Mutations in a nanobody designed against a Mesorhizobium glycosyltransferase

The starting design was a 118-residue nanobody (VHH) modelled against a glycosyltransferase family 2 protein from an unclassified Mesorhizobium, possibly only one domain of it. All structures and binding changes described here were computed, not measured. Residues are numbered sequentially along each chain, without an antibody numbering scheme.

Target sequence: MTEASVVICADTLDRWDDLNAAIASVRRQTCPAREIILVVDNDEALLERARREIEGVFVTPNTNVRGLCGGRTTGAGLASAPVVAFLDDDAIADERWLDELLMPYAHPRVLGVGGRLEPLRRKPRPWWFLC

Starting nanobody: QVQLVETGGGLVQPGGSLKLSCAASGSTSDIREMGWYRQAPGKQRELVATMHYNGSTYSEDSVKGRFTISRDNAKNTVYLQMNSLKPEDTAVYYCNAQAGGYYYKNYWGQGTQVTVSS

Folding the sequences together gives this model.
């Protein structure tokens, strides 16, 4: 079974409820994520709260350039699955999101170095928007 | 299960240096991040510096240029080199590790006191 690491980038407590809903939508997937990585960009209060309150998620600070591109680069570099899927902190993934993203990769093959594959989905935001 | 042991705390004059060590034992192969937090009396615990398993690092702005996180993978140990210490750096310093495969947990040491007295 092909697996995906889901990367969510967040930079504000103002979307705390949206962030938790995004995480919950990943947990409801018919095709389970290998892991959820939450990359927090330049918000110490968000980082501390997320590490304290969000269980089971790899919560980590952005170690690259500030902004969405750096945050996604950080998350992709930490992913343990062959596929990296990105979800915005204010998006709700359809329950079949990962199943549909992974359909073109159902046959095992060496996926490219970096684990980033072009998703065929337009919802949530596509991964090629990474940078 | 991961156990963390901090050493290297102590009393130092302003401008001085200390090096903290945190040795990890137990199920260390699943550790994805190790780092240092600190808590001053009456304050919330705050992140100081952290290192991902791929070697990338983060340091809080107030300590950048003064504190450096490093590691020795053979010993499962991370270090915090603290230079140009200020009275404001006085706190209990805690080692933290995030570990897991598909369900991540945080592990904490018992803490080591750093006191910078003027």

The binder lay across the target strand running from Phe58 to Pro61. Its CDR1 residues Arg32 and Glu33 rested on target Phe58, and Glu33 formed a salt bridge with Arg51 on a neighbouring target helix. CDR2 covered target Thr60, Pro61, Thr63 and Leu78, while CDR3 reached target Glu35 and the stretch from Glu55 to Val59. Each mutant was made from, and compared with, the best design up to that point, called the reference.

N96S shortened a CDR3 residue that only grazed target Arg51. The mutant was a poorer predicted binder and was dropped. Ser96 had no steady contact with the target, suggesting that it was too short to reach the arginine.

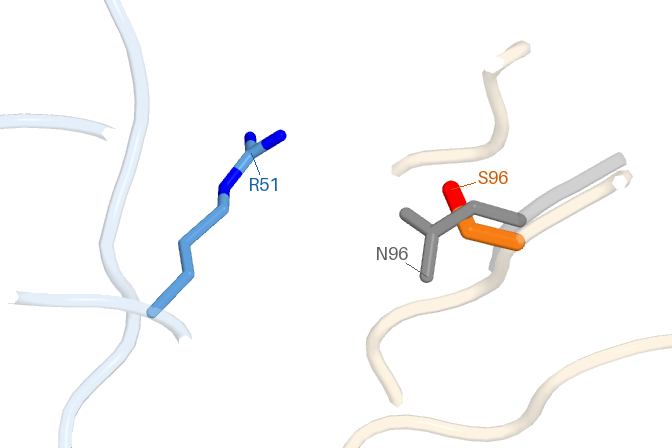
Close-up of N96S near target Arg51, with the old side chain in gray, the new one in orange and target residues in blue. Only one of the repeated predictions is pictured each time, with dashes for its possible hydrogen bonds; a bond that most other predictions lack is treated as absent in the text.

H52Y+Y102D+Y104M altered CDR2 and CDR3. His52 had hydrogen-bonded to target Thr60 and lain against Thr63 and Leu78, and Tyr102 had brushed target Arg34 and Gly56. Tyr104 had hydrogen-bonded to target Glu35 and, backbone to backbone, Gly56, while covering Val57 and Phe58. The combination was predicted to be severely damaging. The mutant could not be placed on the target with confidence, and no single mutation could be blamed.

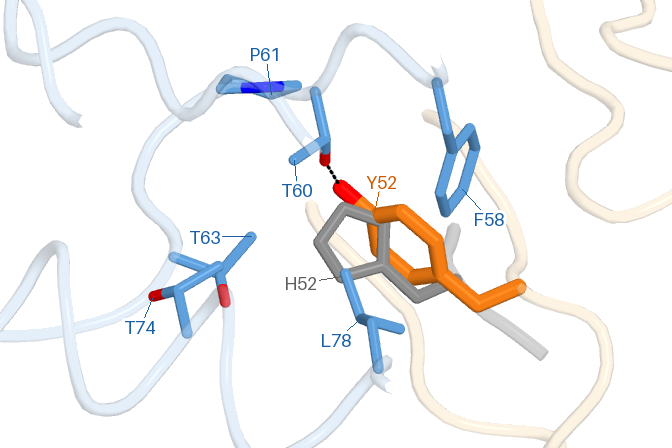
Close-up of H52Y among target Phe58, Thr60, Thr63 and Leu78.

Y58K replaced the CDR2 ring that rested on target Pro61. This mutant came out far behind in the prediction, again without a reliable binding orientation. Aromatic faces stack well on proline, and a flexible, charged lysine probably could not supply that surface.

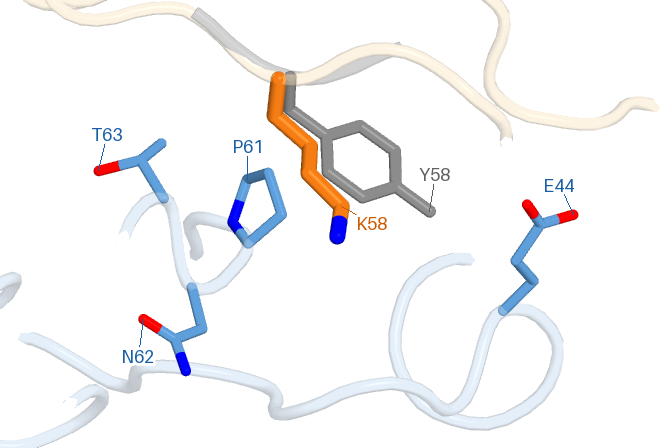
Close-up of Y58K near target Glu44, Pro61 and Thr63.

H52L+N96H+G101Y changed the histidine bonded to target Thr60 and two CDR3 residues at the fringe of the interface, Asn96 near target Arg51 and Gly101 near target Arg34 and Glu35. It was a better predicted binder and became the reference. Leu52 gave up the Thr60 bond but stayed against target Leu78, His96 lay against Arg51, and Tyr101 met Arg34 through packing and a backbone hydrogen bond. Binder Glu33 also lost its bond to Thr60. Placing rings against the arginines may have outweighed these losses, although the contributions were not separated.

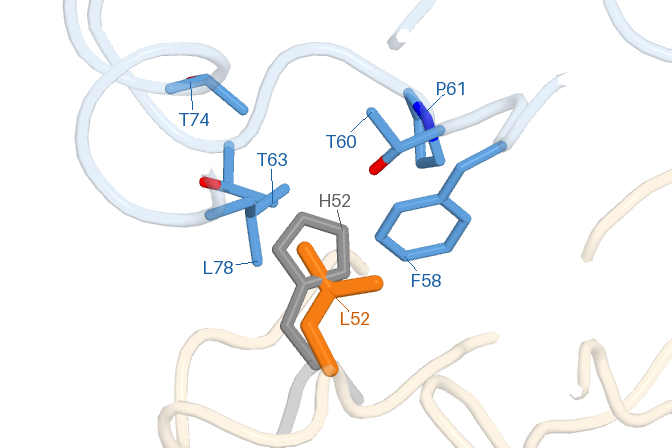
Close-up of H52L among target Phe58, Thr60, Thr63 and Leu78.

N106Q lengthened a CDR3 side chain that had come to hydrogen-bond with the backbone of target Arg51. The mutation was predicted to be advantageous and was carried forward. Gln106 packed against Arg51 instead, perhaps helped by its extra methylene. In the framework, binder Tyr37 gained contact with target Glu48 as binder Arg45 lost its salt bridge there, and Tyr101 eased away from target Arg34.

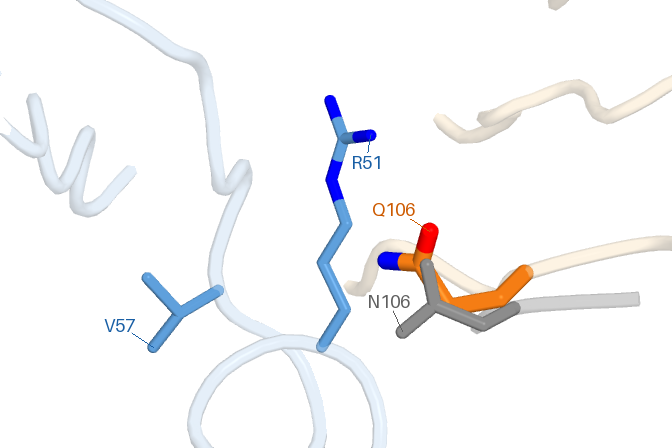
Close-up of N106Q beside target Arg51 and Val57.

S56N+H96N+Y101G enlarged the CDR2 serine touching target Thr63, restored asparagine in place of the histidine on target Arg51, and removed the tyrosine now skimming target Arg34 and Glu35. The mutant fell behind the reference in the prediction. Asn56 and Asn96 formed hydrogen bonds to Thr63 and Arg51, respectively, but binder Asn54 and Gln98 lost their packing on target Leu78 and Val59. The added polar contacts apparently did not make up for the lost packing.

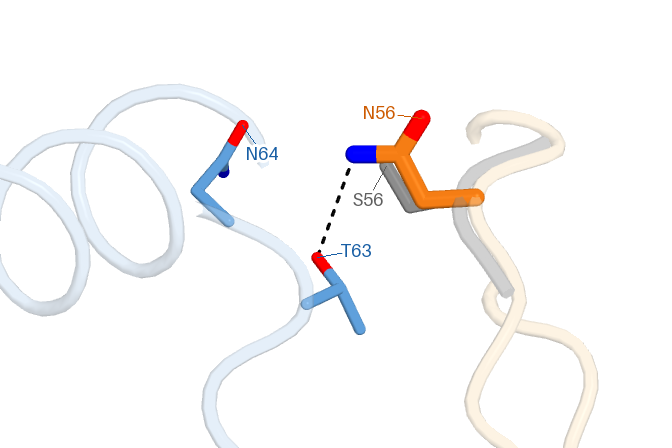
Close-up of S56N beside target Thr63 and Asn64.

Y101W enlarged the CDR3 ring that lightly touched target Arg34 and Glu35. The prediction made this a poorer binder, and tyrosine stayed. Trp101 engaged those residues no more closely, so its bulk seemed to add nothing. The contact between binder Leu47 and target Leu47 also disappeared, but the local contacts did not explain the decline.

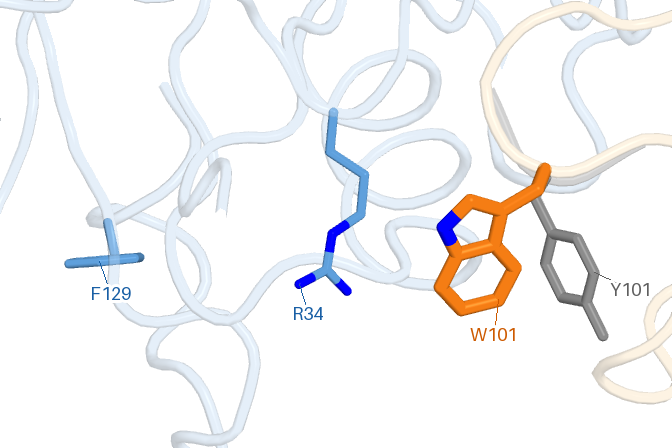
Close-up of Y101W near target Arg34 and Phe129.

Y58F removed the hydroxyl from the CDR2 tyrosine on target Pro61. The change was predicted to be tolerated, with essentially no gain or loss, and the reference was kept. The new phenylalanine still rested on the proline. Together with the lysine result, this suggested that the ring mattered and the hydroxyl was dispensable.

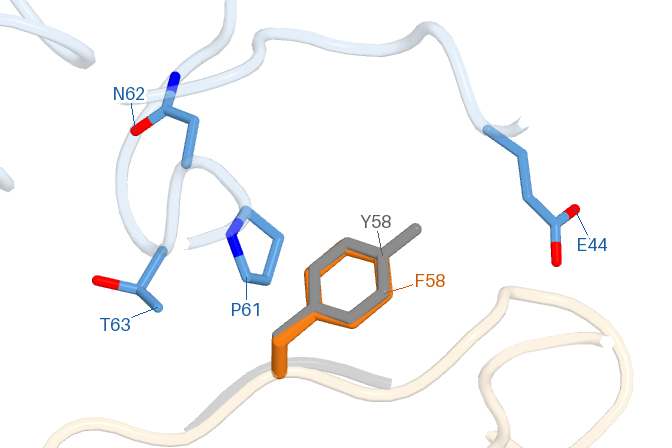
Close-up of Y58F near target Glu44, Pro61 and Thr63.

D30N+R32K+Y53W involved two CDR1 residues and one in CDR2. Asp30 had no regular target partner, Arg32 lay on target Phe58, and Tyr53 packed against target Leu78 while hydrogen-bonding to its backbone. The mutant came out ahead in the prediction and took over as the reference. Asn30 remained free of the target, Lys32 kept the Phe58 contact, and Trp53 stayed on Leu78 without the hydrogen bond. Binder Tyr101 regained its packing and backbone bond with target Arg34. A broad indole plausibly suited the leucine, but the gain could not be assigned to one mutation.

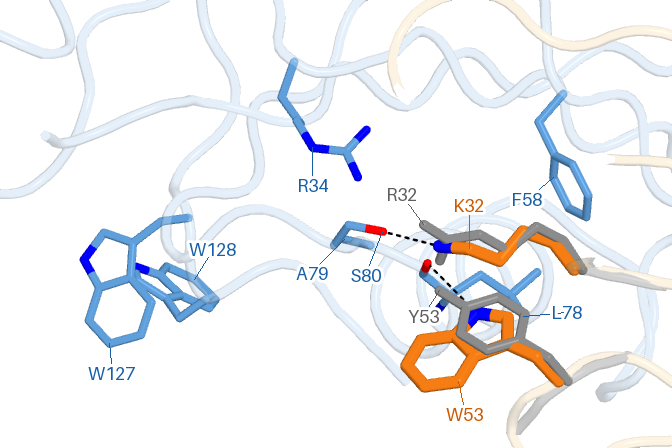
Close-up of Y53W and R32K with target Arg34, Phe58 and Leu78.

Y102T placed a small, polar side chain where a CDR3 tyrosine leaned on target Arg34. The result was a better predicted binder, adopted as the reference. Thr102 preserved the packing and added a hydrogen bond to the Arg34 backbone. Its compact shape probably let the loop approach the target main chain more closely.

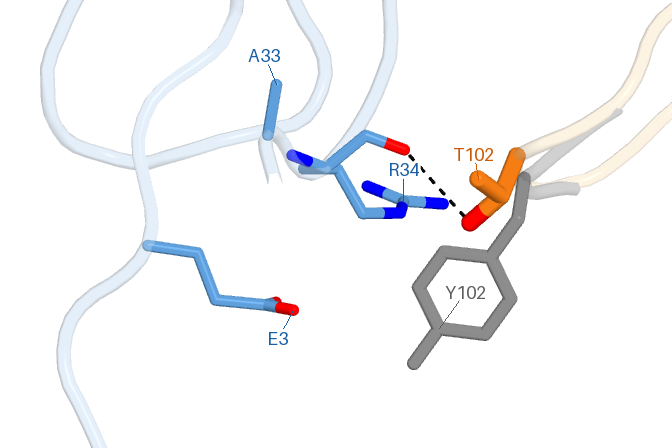
Close-up of Y102T near target Ala33 and Arg34.

Y101G, on its own, removed the adjacent ring, which also lay against target Arg34. It was predicted to be strongly damaging. Gly101 made no lasting contact, and the bonds from binder Thr102 and Tyr104 to the backbones of target Arg34 and Gly56 both vanished. In this design the tyrosine therefore appeared to position the surrounding loop, which a flexible glycine would do poorly.

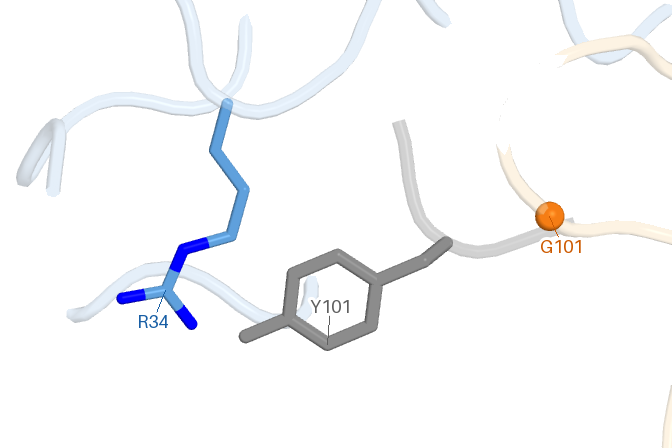
Close-up of Y101G beside target Arg34.

E33N+L52T+Y58G trimmed residues in CDR1 and CDR2. Glu33 had paired with target Arg51 and touched target Phe58, Leu52 had spanned target Phe58 and Leu78, and Tyr58 had covered target Pro61. In the prediction the mutant trailed the reference by a wide margin. Asn33 kept the Phe58 contact without the salt bridge, Thr52 reached only Leu78, and the glycine lost Pro61. Binder Trp53 and Asn54 also slipped off Leu78. Losing both a charge pair and nonpolar surface was the likely cause, in unknown proportions.

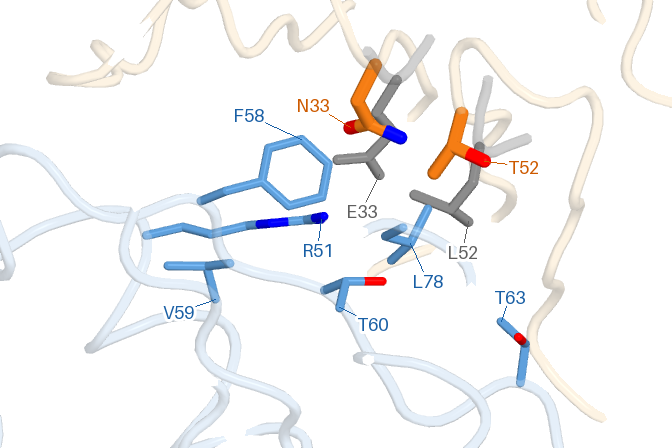
Close-up of E33N and L52T with target Arg51, Phe58 and Leu78.

N30S+Y101G+T102Y changed a CDR1 residue with no steady contact and returned the two CDR3 residues on target Arg34 to their starting identities. This mutant was a poorer predicted binder. Ser30 found no partner, Gly101 and Tyr102 only skimmed Arg34, and the bond from position 102 to its backbone was gone. The penalty was smaller than for Y101G alone, hinting that the cost of glycine depended on its neighbour, although N30S complicated the comparison.

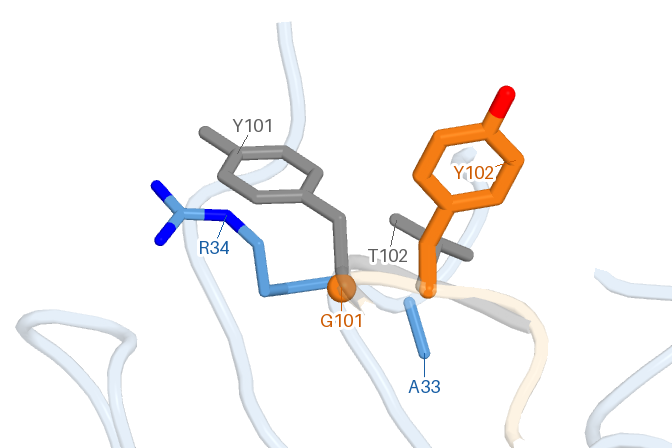
Close-up of T102Y and Y101G near target Ala33 and Arg34.

Y104W enlarged the CDR3 tyrosine that hydrogen-bonded to target Glu35, paired with the Gly56 backbone and covered Val57 and Phe58. The substitution was predicted to be highly damaging. Trp104 kept the backbone pairing and the packing but lost the Glu35 bond, and binder Asn54 let go of target Gly77 and Leu78. The indole probably could not present a hydrogen-bond donor where the tyrosine hydroxyl had been.

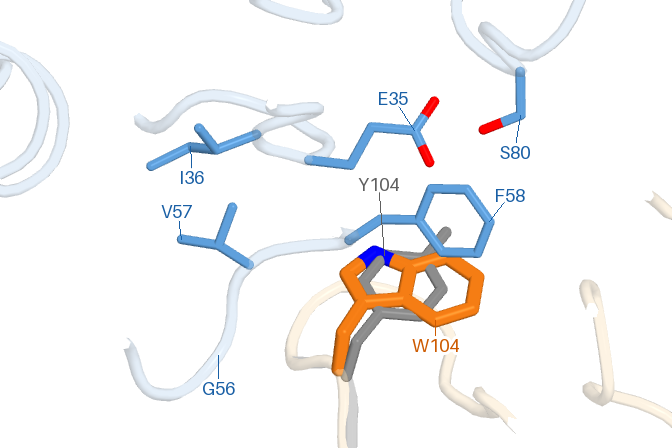
Close-up of Y104W among target Glu35, Gly56, Val57 and Phe58.

S56G removed the small CDR2 side chain resting on target Thr63. The mutant came out about level in the prediction, so serine was retained. The glycine hardly reached Thr63, but binder Leu52 now packed against it, which may have compensated.

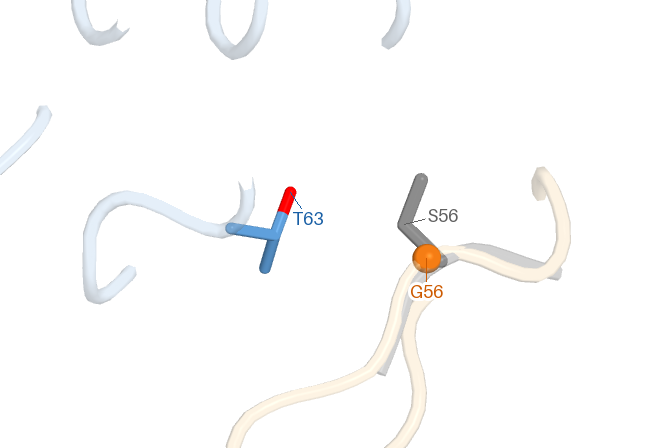
Close-up of S56G beside target Thr63.

Y104L put an aliphatic side chain in place of the tyrosine bonded to target Glu35 and Gly56 and lying over Val57 and Phe58. It was a much poorer predicted binder. Leu104 retained only the Phe58 contact, and binder Tyr101 came away from target Arg34. Leucine and tryptophan both lost the Glu35 bond, which suggested that hydrophobic bulk could not replace a well-placed phenol.

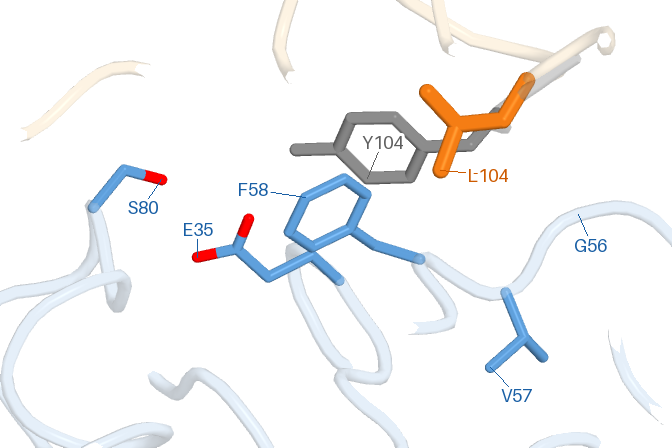
Close-up of Y104L among target Glu35, Gly56, Val57 and Phe58.

The best design overall was the reference established by Y102T, carrying D30N+R32K+H52L+Y53W+N96H+G101Y+Y102T+N106Q. It was a far better predicted binder than the starting design, and its interface was modelled with confidence.

Final nanobody: QVQLVETGGGLVQPGGSLKLSCAASGSTSNIKEMGWYRQAPGKQRELVATMLWNGSTYSEDSVKGRFTISRDNAKNTVYLQMNSLKPEDTAVYYCHAQAGYTYYKQYWGQGTQVTVSS

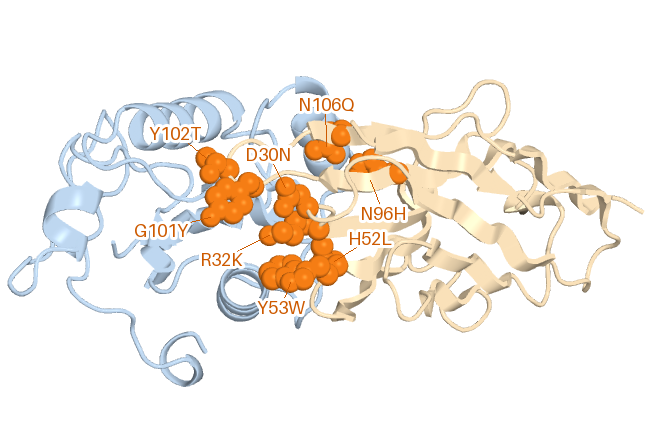
The final complex, with the target in pale blue, the binder in pale orange and side chains that differ from the start as orange spheres.

For this target, the predictions favored a binder that covered the exposed Phe58, Pro61 and Leu78 while holding Arg34, Glu35 and Arg51. The clearest preferences were in the binder's aromatic positions: tyrosine at 104 to bond with target Glu35, tyrosine at 101 against target Arg34, and tyrosine or phenylalanine at 58 on target Pro61. A small threonine at binder position 102 was favored for reaching the Arg34 backbone, and glutamine at 106 for packing on Arg51. Binder Leu52 and Trp53 over target Leu78, and His96 and Glu33 at target Arg51, also belonged to the best design, but were supported only by combined mutations. Binder position 56 accepted serine or glycine. The predictions argued against lysine at binder position 58, serine at 96, glycine or tryptophan at 101, and leucine or tryptophan at 104, as well as against shrinking positions 33, 52 and 58 together.